Student: What is the target?

Tutor: It is a DUF2849 domain-containing protein from Hyphomicrobiales, possibly just one domain of the full protein.

Student: Here is the target sequence: MKVLTANRLKDGEVVYYNHAEGWTPTFAGASIARDTETVETLQKTGAAAAARNEVVDVNLIDVMHDGDDIKPLRLREIIRASGPTTHPQFAR

And here is the starting minibinder: SKKEIYIKLYERVVRIAKKNGMTKTARNFVFNIKVTLLEFILTGEEEDEKSLKNLIKAFIILFELNQ

Predicted structure:
């Protein structure tokens, strides 16, 4: 399962792409890609947004189920999704 | 070493951010660069280096072009 993420150029915010709403600041609002066609659509969307200088550091990240929730696989992405002030609390 | 180069670049990013008053935008970039730098120091992966370069380049363009 994949999620498209980037940093918004104008304010540096971590953003996640939603097919209906566009770039959203919440990981919970991210659209999840489960097949090749949807992954390719996210790749094209990210590349286009980067080409327009709307976002930087566009990545398709791996996510997994954590009970009823979805979470990123990599620690870097977990930290980005929760921000700096919530990370130590999340780890406990 | 390559890790040392990026540590020095991060220190420059912090100095520029402080000079600009540590605005919310500056803090967002500093946070994301720091997280990515720490990951790169631990992993050495090209993916982490690519992200680090992207974020540092964007920060420099945004804040150094304000002259």
């Amino acid at each position: 399962m994949k999620v498209l993420t980037a940093n918004r150029l104008k304010d540096g915010e971590v953003v996640y792409y939603n097919h209906a709403e566009g770039w959203t600041p919440t990981f919970a609002g991210a659209s999840i890609a489960r097949d090749t066609e949807t992954v390719e659509t996210l790749q094209k969307t990210g590349a286009a947004a980067a080409a327009r200088n709307e976002v930087v550091d566009v990545n398709l990240i791996d996510v997994m189920h954590d009970g009823d929730d979805i979470k990123p696989l990599r620690l870097r992405e977990i930290i980005r999704a929760s921000g700096p002030t919530t990370h130590p609390q999340f780890a406990r | 070493s390559k890790k040392e180069i990026y540590i020095k670049l991060y220190e420059r990013v912090v100095r520029i951010a402080k000079k600009n008053g540590m605005t919310k935008t500056a803090r967002n970039f500093v946070f994301n660069i720091k997280v990515t730098l720490l990951e790169f120091i631990l992993t050495g992966e090209e993916e982490d280096e690519k992200s680090l370069k992207n974020l540092i380049k964007a920060f420099i363009i945004l804040f150094e072009l304000n002259q």

Where do they meet?

Tutor: The binder's second and third helices cover a site comprising the target's strands and loop from Asn7 to Val14, the stretch from Val56 to Asn59, and the largely helical region from Arg74 to Pro84. Every structure and effect we discuss is computed by a prediction model, and none is measured.

Student: In the first round, should Asn54Ile be considered a gain-of-binding variant of the starting design?

Tutor: Yes, it is predicted to gain binding, and it becomes the current lead. Asn54, in the binder's third helix, rests against the target's Asp57. Isoleucine keeps that contact and also reaches the target's Val56, a nonpolar neighbor that probably suits its branched hydrocarbon side chain.

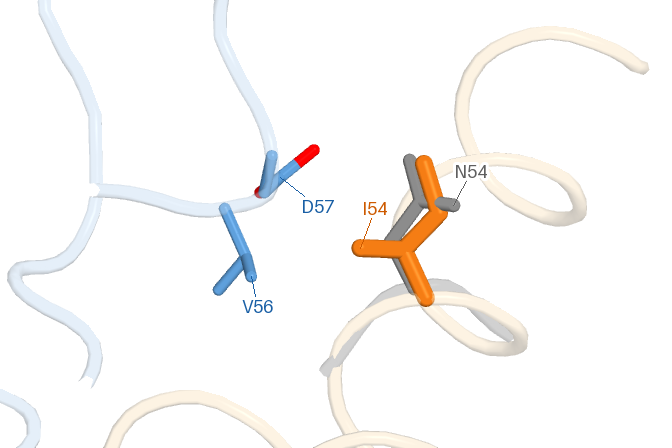
Asn54Ile beside the target's Val56 and Asp57, with the old side chain gray, the new one orange and target residues blue. In every panel, a dashed line is a polar contact in that particular model; the text goes by what most predictions agree on, which may be fewer bonds.

Student: Claim: the Asn28His variant is a better binder than the current lead. Agree or disagree?

Tutor: Disagree; it is predicted to bind worse, so the lead stays. From the second helix, Asn28 hydrogen-bonds to the target's Glu13 and the backbone of Asp11. Histidine lies against the target's Gly12 and Glu13 but makes neither bond. Its ring apparently cannot place polar atoms where the small amide does.

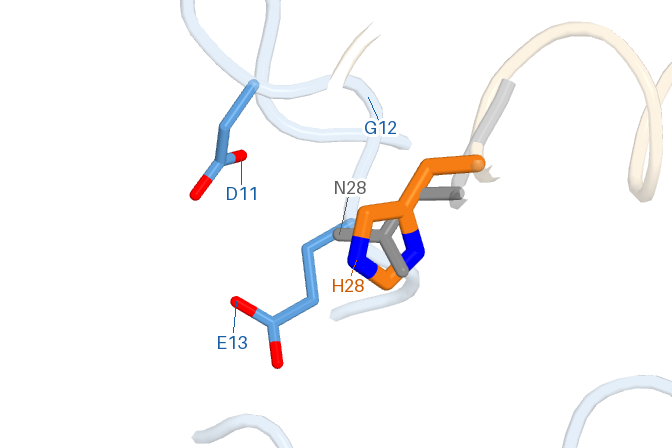
Asn28His with the target's Asp11, Gly12 and Glu13.

Student: Does Glu39Lys bind the target less or more avidly than the current lead?

Tutor: Far less avidly, the model predicts, and the edit is dropped. Glu39, in the second helix, forms a salt bridge with the target's Arg74 and leans on Arg76. With lysine, the model cannot place the binder reliably, so there are no new contacts to read. Losing the bridge and putting a positive charge beside those arginines is a likely cause.

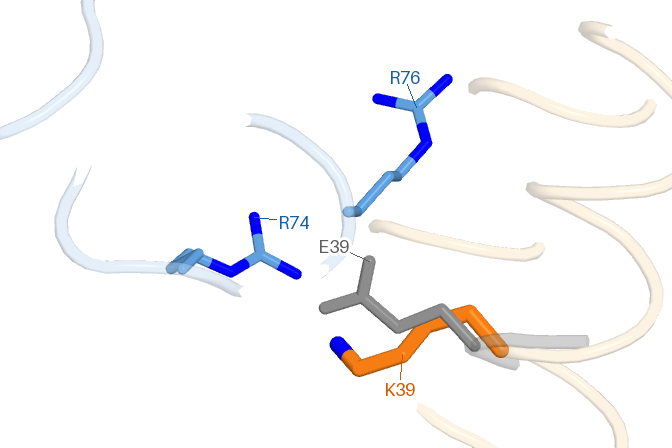
Glu39Lys with the target's Arg74 and Arg76.

Student: Tell me whether Phe31Ser affects how the binder binds the target.

Tutor: It seems to: predicted binding weakens greatly, and Phe31 stays. This second-helix ring nestles among the target's Ile79, Arg80, Gly83, Pro84 and Phe90, whereas serine makes no lasting contact. A small polar side chain presumably leaves that largely nonpolar patch uncovered.

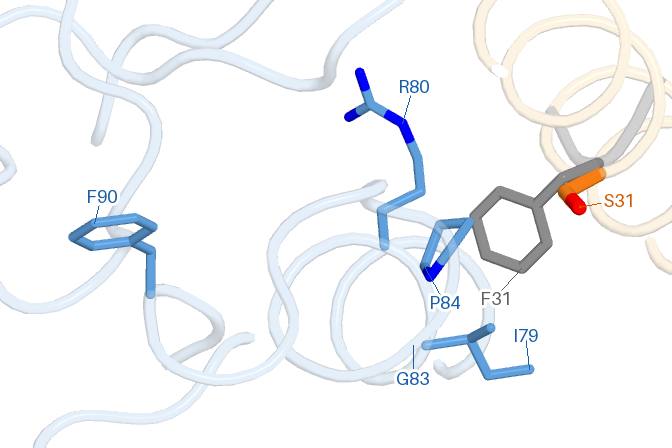
Phe31Ser with the target's Ile79, Arg80, Gly83, Pro84 and Phe90.

Student: Should the next round, Phe29Trp+Ala58Val+Leu62Gln, count as a gain of binding?

Tutor: Yes, it gains predicted binding, and all three edits enter the current lead. In the second helix, Phe29 touches only the target's Gly12, while the larger tryptophan also reaches Asn7, Leu9 and Val56. In the third helix, Val58 meets the target's Val56 as alanine does, and Gln62 replaces leucine's contact with the target's Leu9 by a hydrogen bond to its backbone. The binder's Leu55 loses contact with Asn7. Wider coverage and the new bond may both help, but no edit can be credited alone.

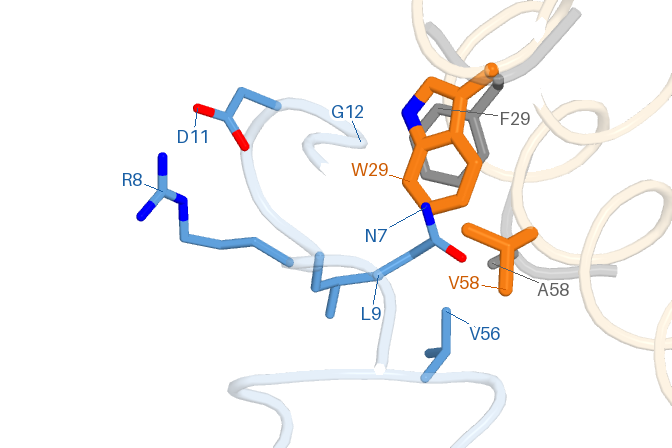
Phe29Trp+Ala58Val with target residues including Asn7, Leu9, Gly12 and Val56.

Student: Claim: Val35Asn binds better than the current lead. Do you agree?

Tutor: I disagree; it is predicted to be about equal and is not kept. Val35, in the second helix, sits against the target's Arg76 and Ile79. Asparagine keeps those contacts and adds a hydrogen bond to the Arg76 backbone, and the binder's Leu55 regains Asn7. However, the binder's Phe31 and Asn32 lose their hold on Arg80, and Asn28 lies less snugly against Glu13. The gains and losses may cancel.

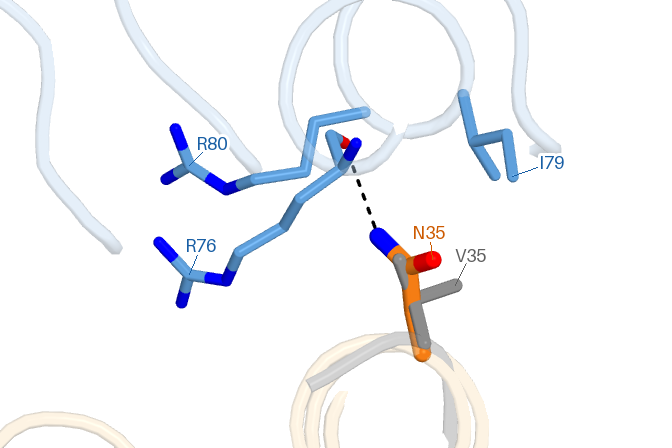
Val35Asn with the target's Arg76, Ile79 and Arg80.

Student: Is Lys34Gln less or more avid than the current lead?

Tutor: About equally avid in the prediction, so Lys34 remains. Neither side chain at this second-helix position engages the target consistently, which may be why removing the charge matters little. The binder's Leu55 picks up Asn7, without evident benefit.

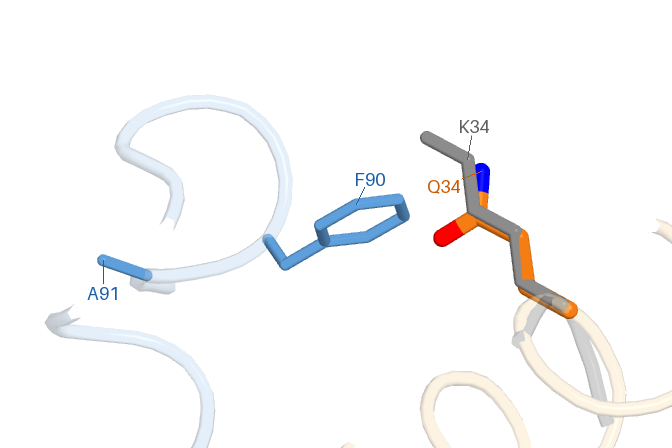
Lys34Gln with the target's Phe90 and Ala91.

Student: Tell me whether Glu47Arg affects binding.

Tutor: It seems to: predicted binding improves, and this becomes the current lead. Glu47, in the third helix, has a salt bridge with the target's Arg74. Arginine gives that up and lies against Arg74 despite the like charge. Charge alone does not explain this. The flat guanidinium groups of arginines can stack, and the binder's acidic Glu39 and Asp48 might offset the repulsion, but that is an inference.

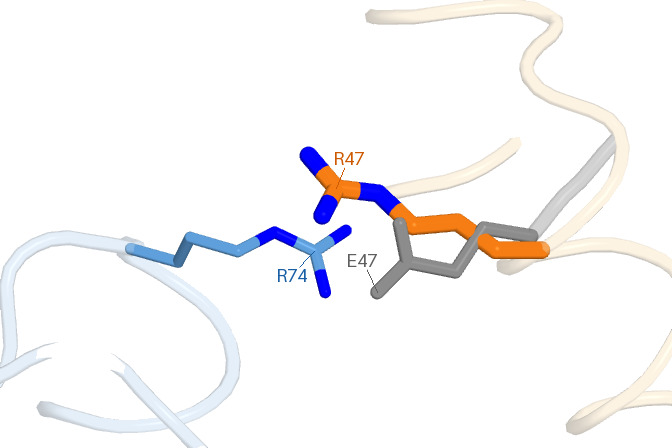
Glu47Arg with the target's Arg74.

Student: Should Thr25Glu+Glu39Leu+Leu42Met be considered a gain-of-binding variant?

Tutor: No, the model shows a large loss of binding, and none of these second-helix edits is kept. Glu25 touches the target's Asp11 as threonine does, but brings a like charge. Leu39 gives up the Arg74 salt bridge and meets the target's Arg76 and Phe90. Met42 also meets Phe90, whereas Leu42 only grazes Leu75.

The whole binder shifts. Its Trp29 gains contact with Asp11 and its Asp48 pairs with Arg76, but its Lys24 loses the Glu13 salt bridge and its Asn28 no longer rests against Gly12 and Glu13. Losing Glu39 is a plausible cause, given Glu39Lys, though this round cannot separate the edits.

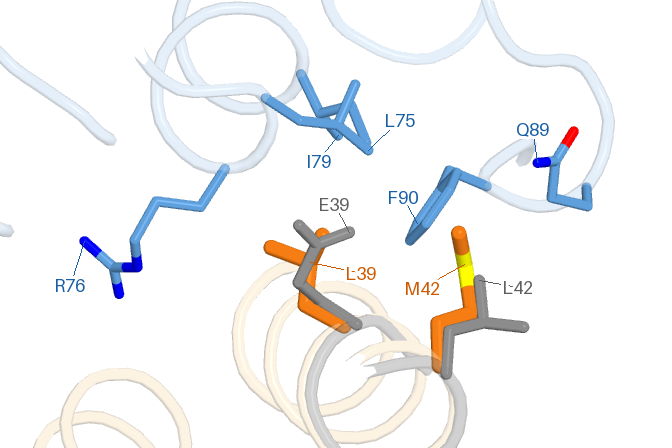
Glu39Leu+Leu42Met, with the old binder laid onto the new pose, near the target's Leu75, Arg76, Ile79, Gln89 and Phe90.

Student: Claim: Tyr10Leu is a better binder than the current lead. Agree or disagree?

Tutor: Disagree; predicted binding is about equal, and Tyr10 stays. The position is in the binder's first helix, where neither the aromatic ring nor leucine makes a persistent contact with the target.

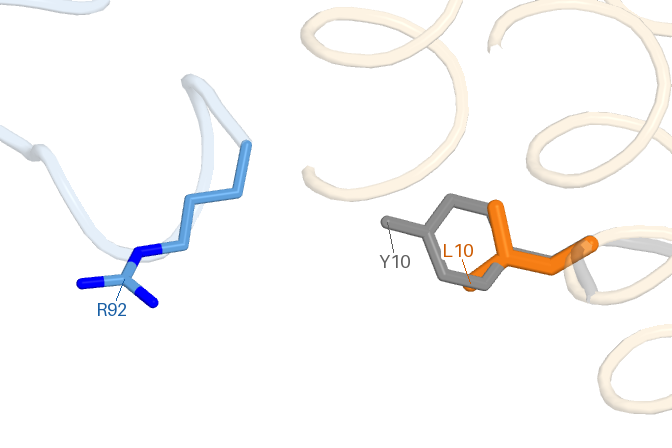
Tyr10Leu with the target's Arg92.

Student: Does Arg27Glu+Lys34Leu+Arg47Glu bind less or more avidly than the current lead?

Tutor: Less avidly, by prediction, so the lead is unchanged. Positions 27 and 34, in the second helix, stay clear of the target before and after. Glu47 restores the salt bridge with the target's Arg74 in place of the arginine contact. That undoes an earlier gain and may explain the loss, though the other edits could contribute.

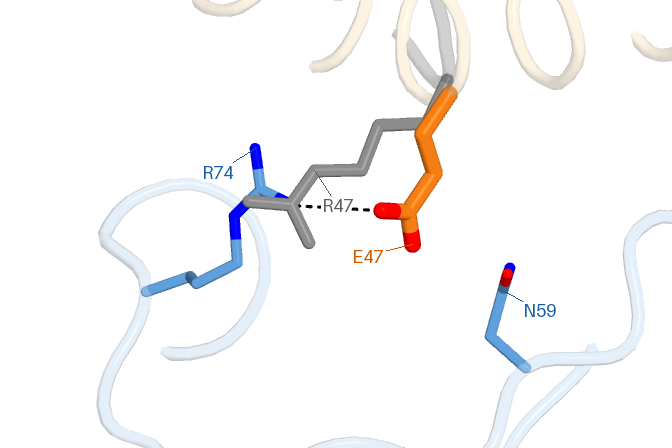
Arg47Glu with the target's Asn59 and Arg74.

Student: Tell me whether Lys18Arg affects how the binder binds.

Tutor: It doesn't appear to in the model, and it is not carried forward. The swap preserves a positive charge in the first helix, and neither residue holds on to the target.

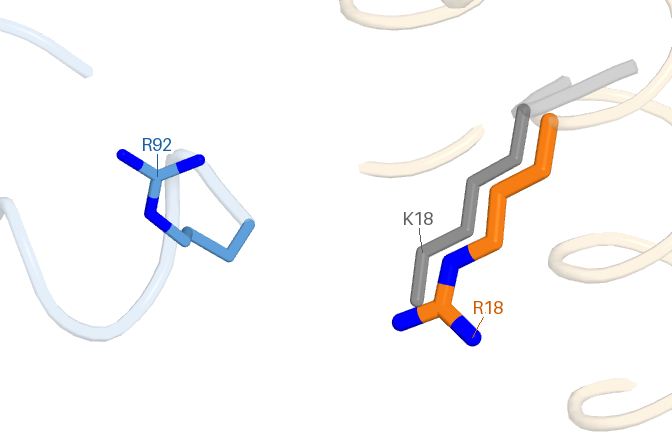
Lys18Arg with the target's Arg92.

Student: Is Leu55His a gain-of-binding variant?

Tutor: No, it is predicted to lose a great deal of binding, so Leu55 stays. This third-helix leucine only brushes the target's Asn7, Val56, Asp57 and Arg76. Histidine presses against Asn7 and Asp57 and hydrogen-bonds to Asp57, while the binder's Asn28 loses some contact with Glu13. Those changes do not readily explain so large a loss. Perhaps burying a rigid polar ring costs more than the bond repays.

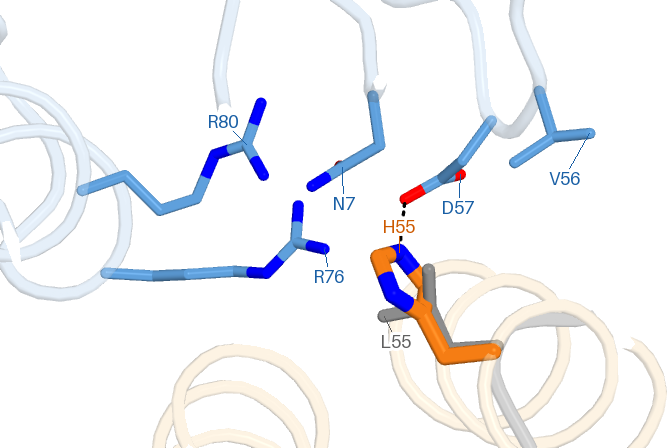
Leu55His with the target's Asn7, Val56, Asp57, Arg76 and Arg80.

Student: Claim: Lys24Arg binds better than the current lead. Do you agree?

Tutor: I disagree; it is computed to be about equal, and Lys24 remains. Both residues form a salt bridge from the second helix to the target's Glu13, so either positive group seems to serve.

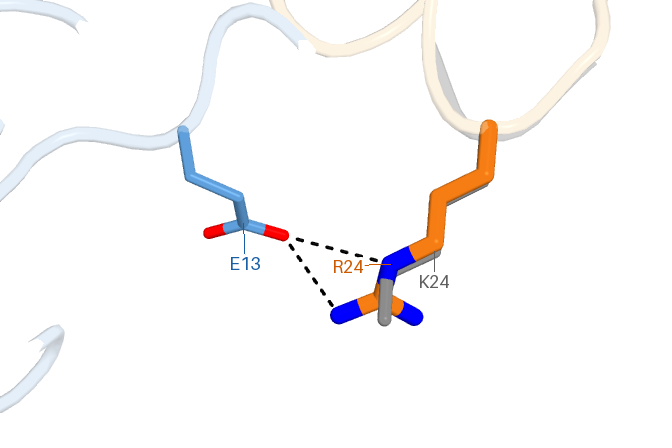
Lys24Arg with the target's Glu13.

Student: Is Val30Tyr less or more avid than the current lead?

Tutor: Far less avid in the prediction, and it is set aside. Val30, in the second helix, has no regular partner on the target. Tyrosine reaches the target's last residue, Arg92, lying against it and hydrogen-bonding to its backbone. These added contacts do not account for the loss. The bulky ring might disturb the binder's own packing.

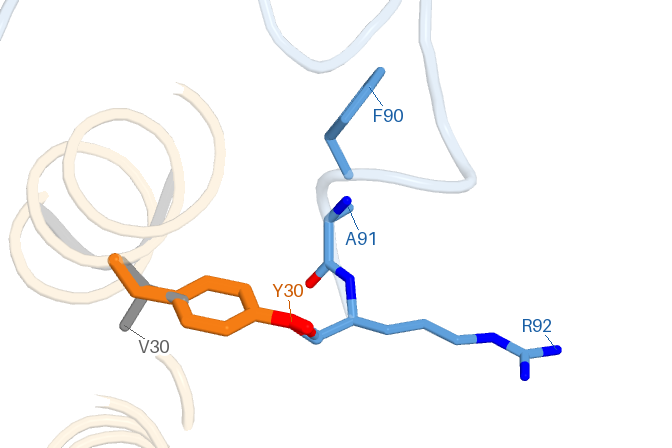
Val30Tyr with the target's Phe90, Ala91 and Arg92.

Student: Tell me whether Arg47Lys affects binding.

Tutor: It seems to: predicted binding weakens, so Arg47 stays. Lysine still puts a positive charge near the target's Arg74, but lacks arginine's close fit against it. That suggests the benefit comes from arginine's shape more than its charge.

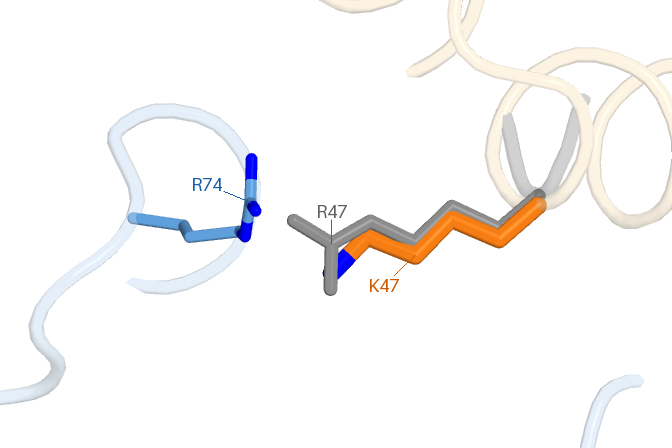
Arg47Lys with the target's Arg74.

Student: Should Arg47Glu+Val58Ala+Ile60Leu be considered a gain of binding?

Tutor: No, it loses predicted binding, and the current lead holds. All three edits are in the third helix. Glu47 again trades the arginine contact for a salt bridge with the target's Arg74. Val58 fits against the target's Leu9 and Val56, which the shorter alanine only skims. Position 60 is out of contact with either side chain. The changes at 47 and 58 are both plausible causes, but this round isolates neither.

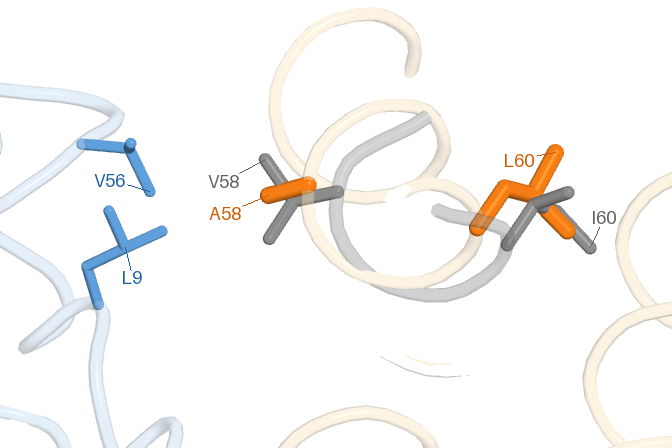
Val58Ala+Ile60Leu with the target's Leu9 and Val56.

Student: Which design is best overall?

Tutor: The one carrying Phe29Trp+Glu47Arg+Asn54Ile+Ala58Val+Leu62Gln. It is predicted to bind far better than the start, with a confidently modelled interface. Its sequence is: SKKEIYIKLYERVVRIAKKNGMTKTARNWVFNIKVTLLEFILTGEERDEKSLKILIKVFIIQFELNQ

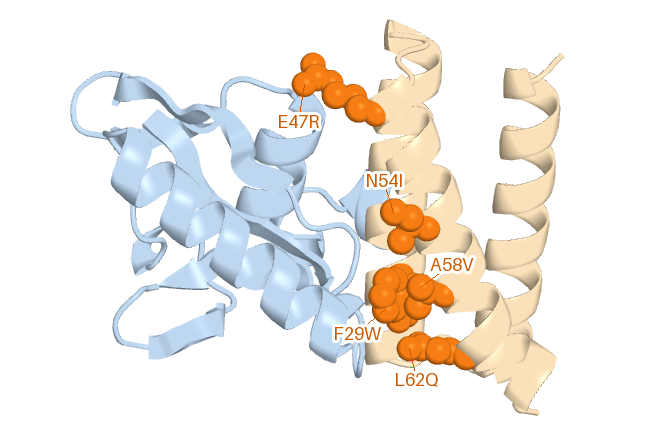
The final complex, with the target pale blue, the binder pale orange and side chains that differ from the start as orange spheres.

Student: What does this target want from a binder?

Tutor: The predictions favor nonpolar cover in two places. The binder's aromatic Phe31 covers the target's Ile79, Gly83 and Pro84, while its Trp29, Ile54 and Val58 gather around the target's Val56 and Leu9. Trp29 and Val58 are supported as part of a set with Gln62, which bonds to the Leu9 backbone.

Among polar binder residues, they favor the small amide of Asn28 at the target's Asp11 and Glu13, with lysine or arginine at 24 also facing Glu13. At the target's Arg74, they favor an acidic Glu39 and specifically arginine at 47. The binder's Asn32, Thr36, Asp48 and Ser51 add polar links, though no round tests them.

They disfavor lysine at 39, serine at 31, histidine at 28 or 55, tyrosine at 30, and lysine or glutamate at 47. An extra hydrogen bond is no guarantee either, since those added at 30, 35 and 55 bring no predicted gain.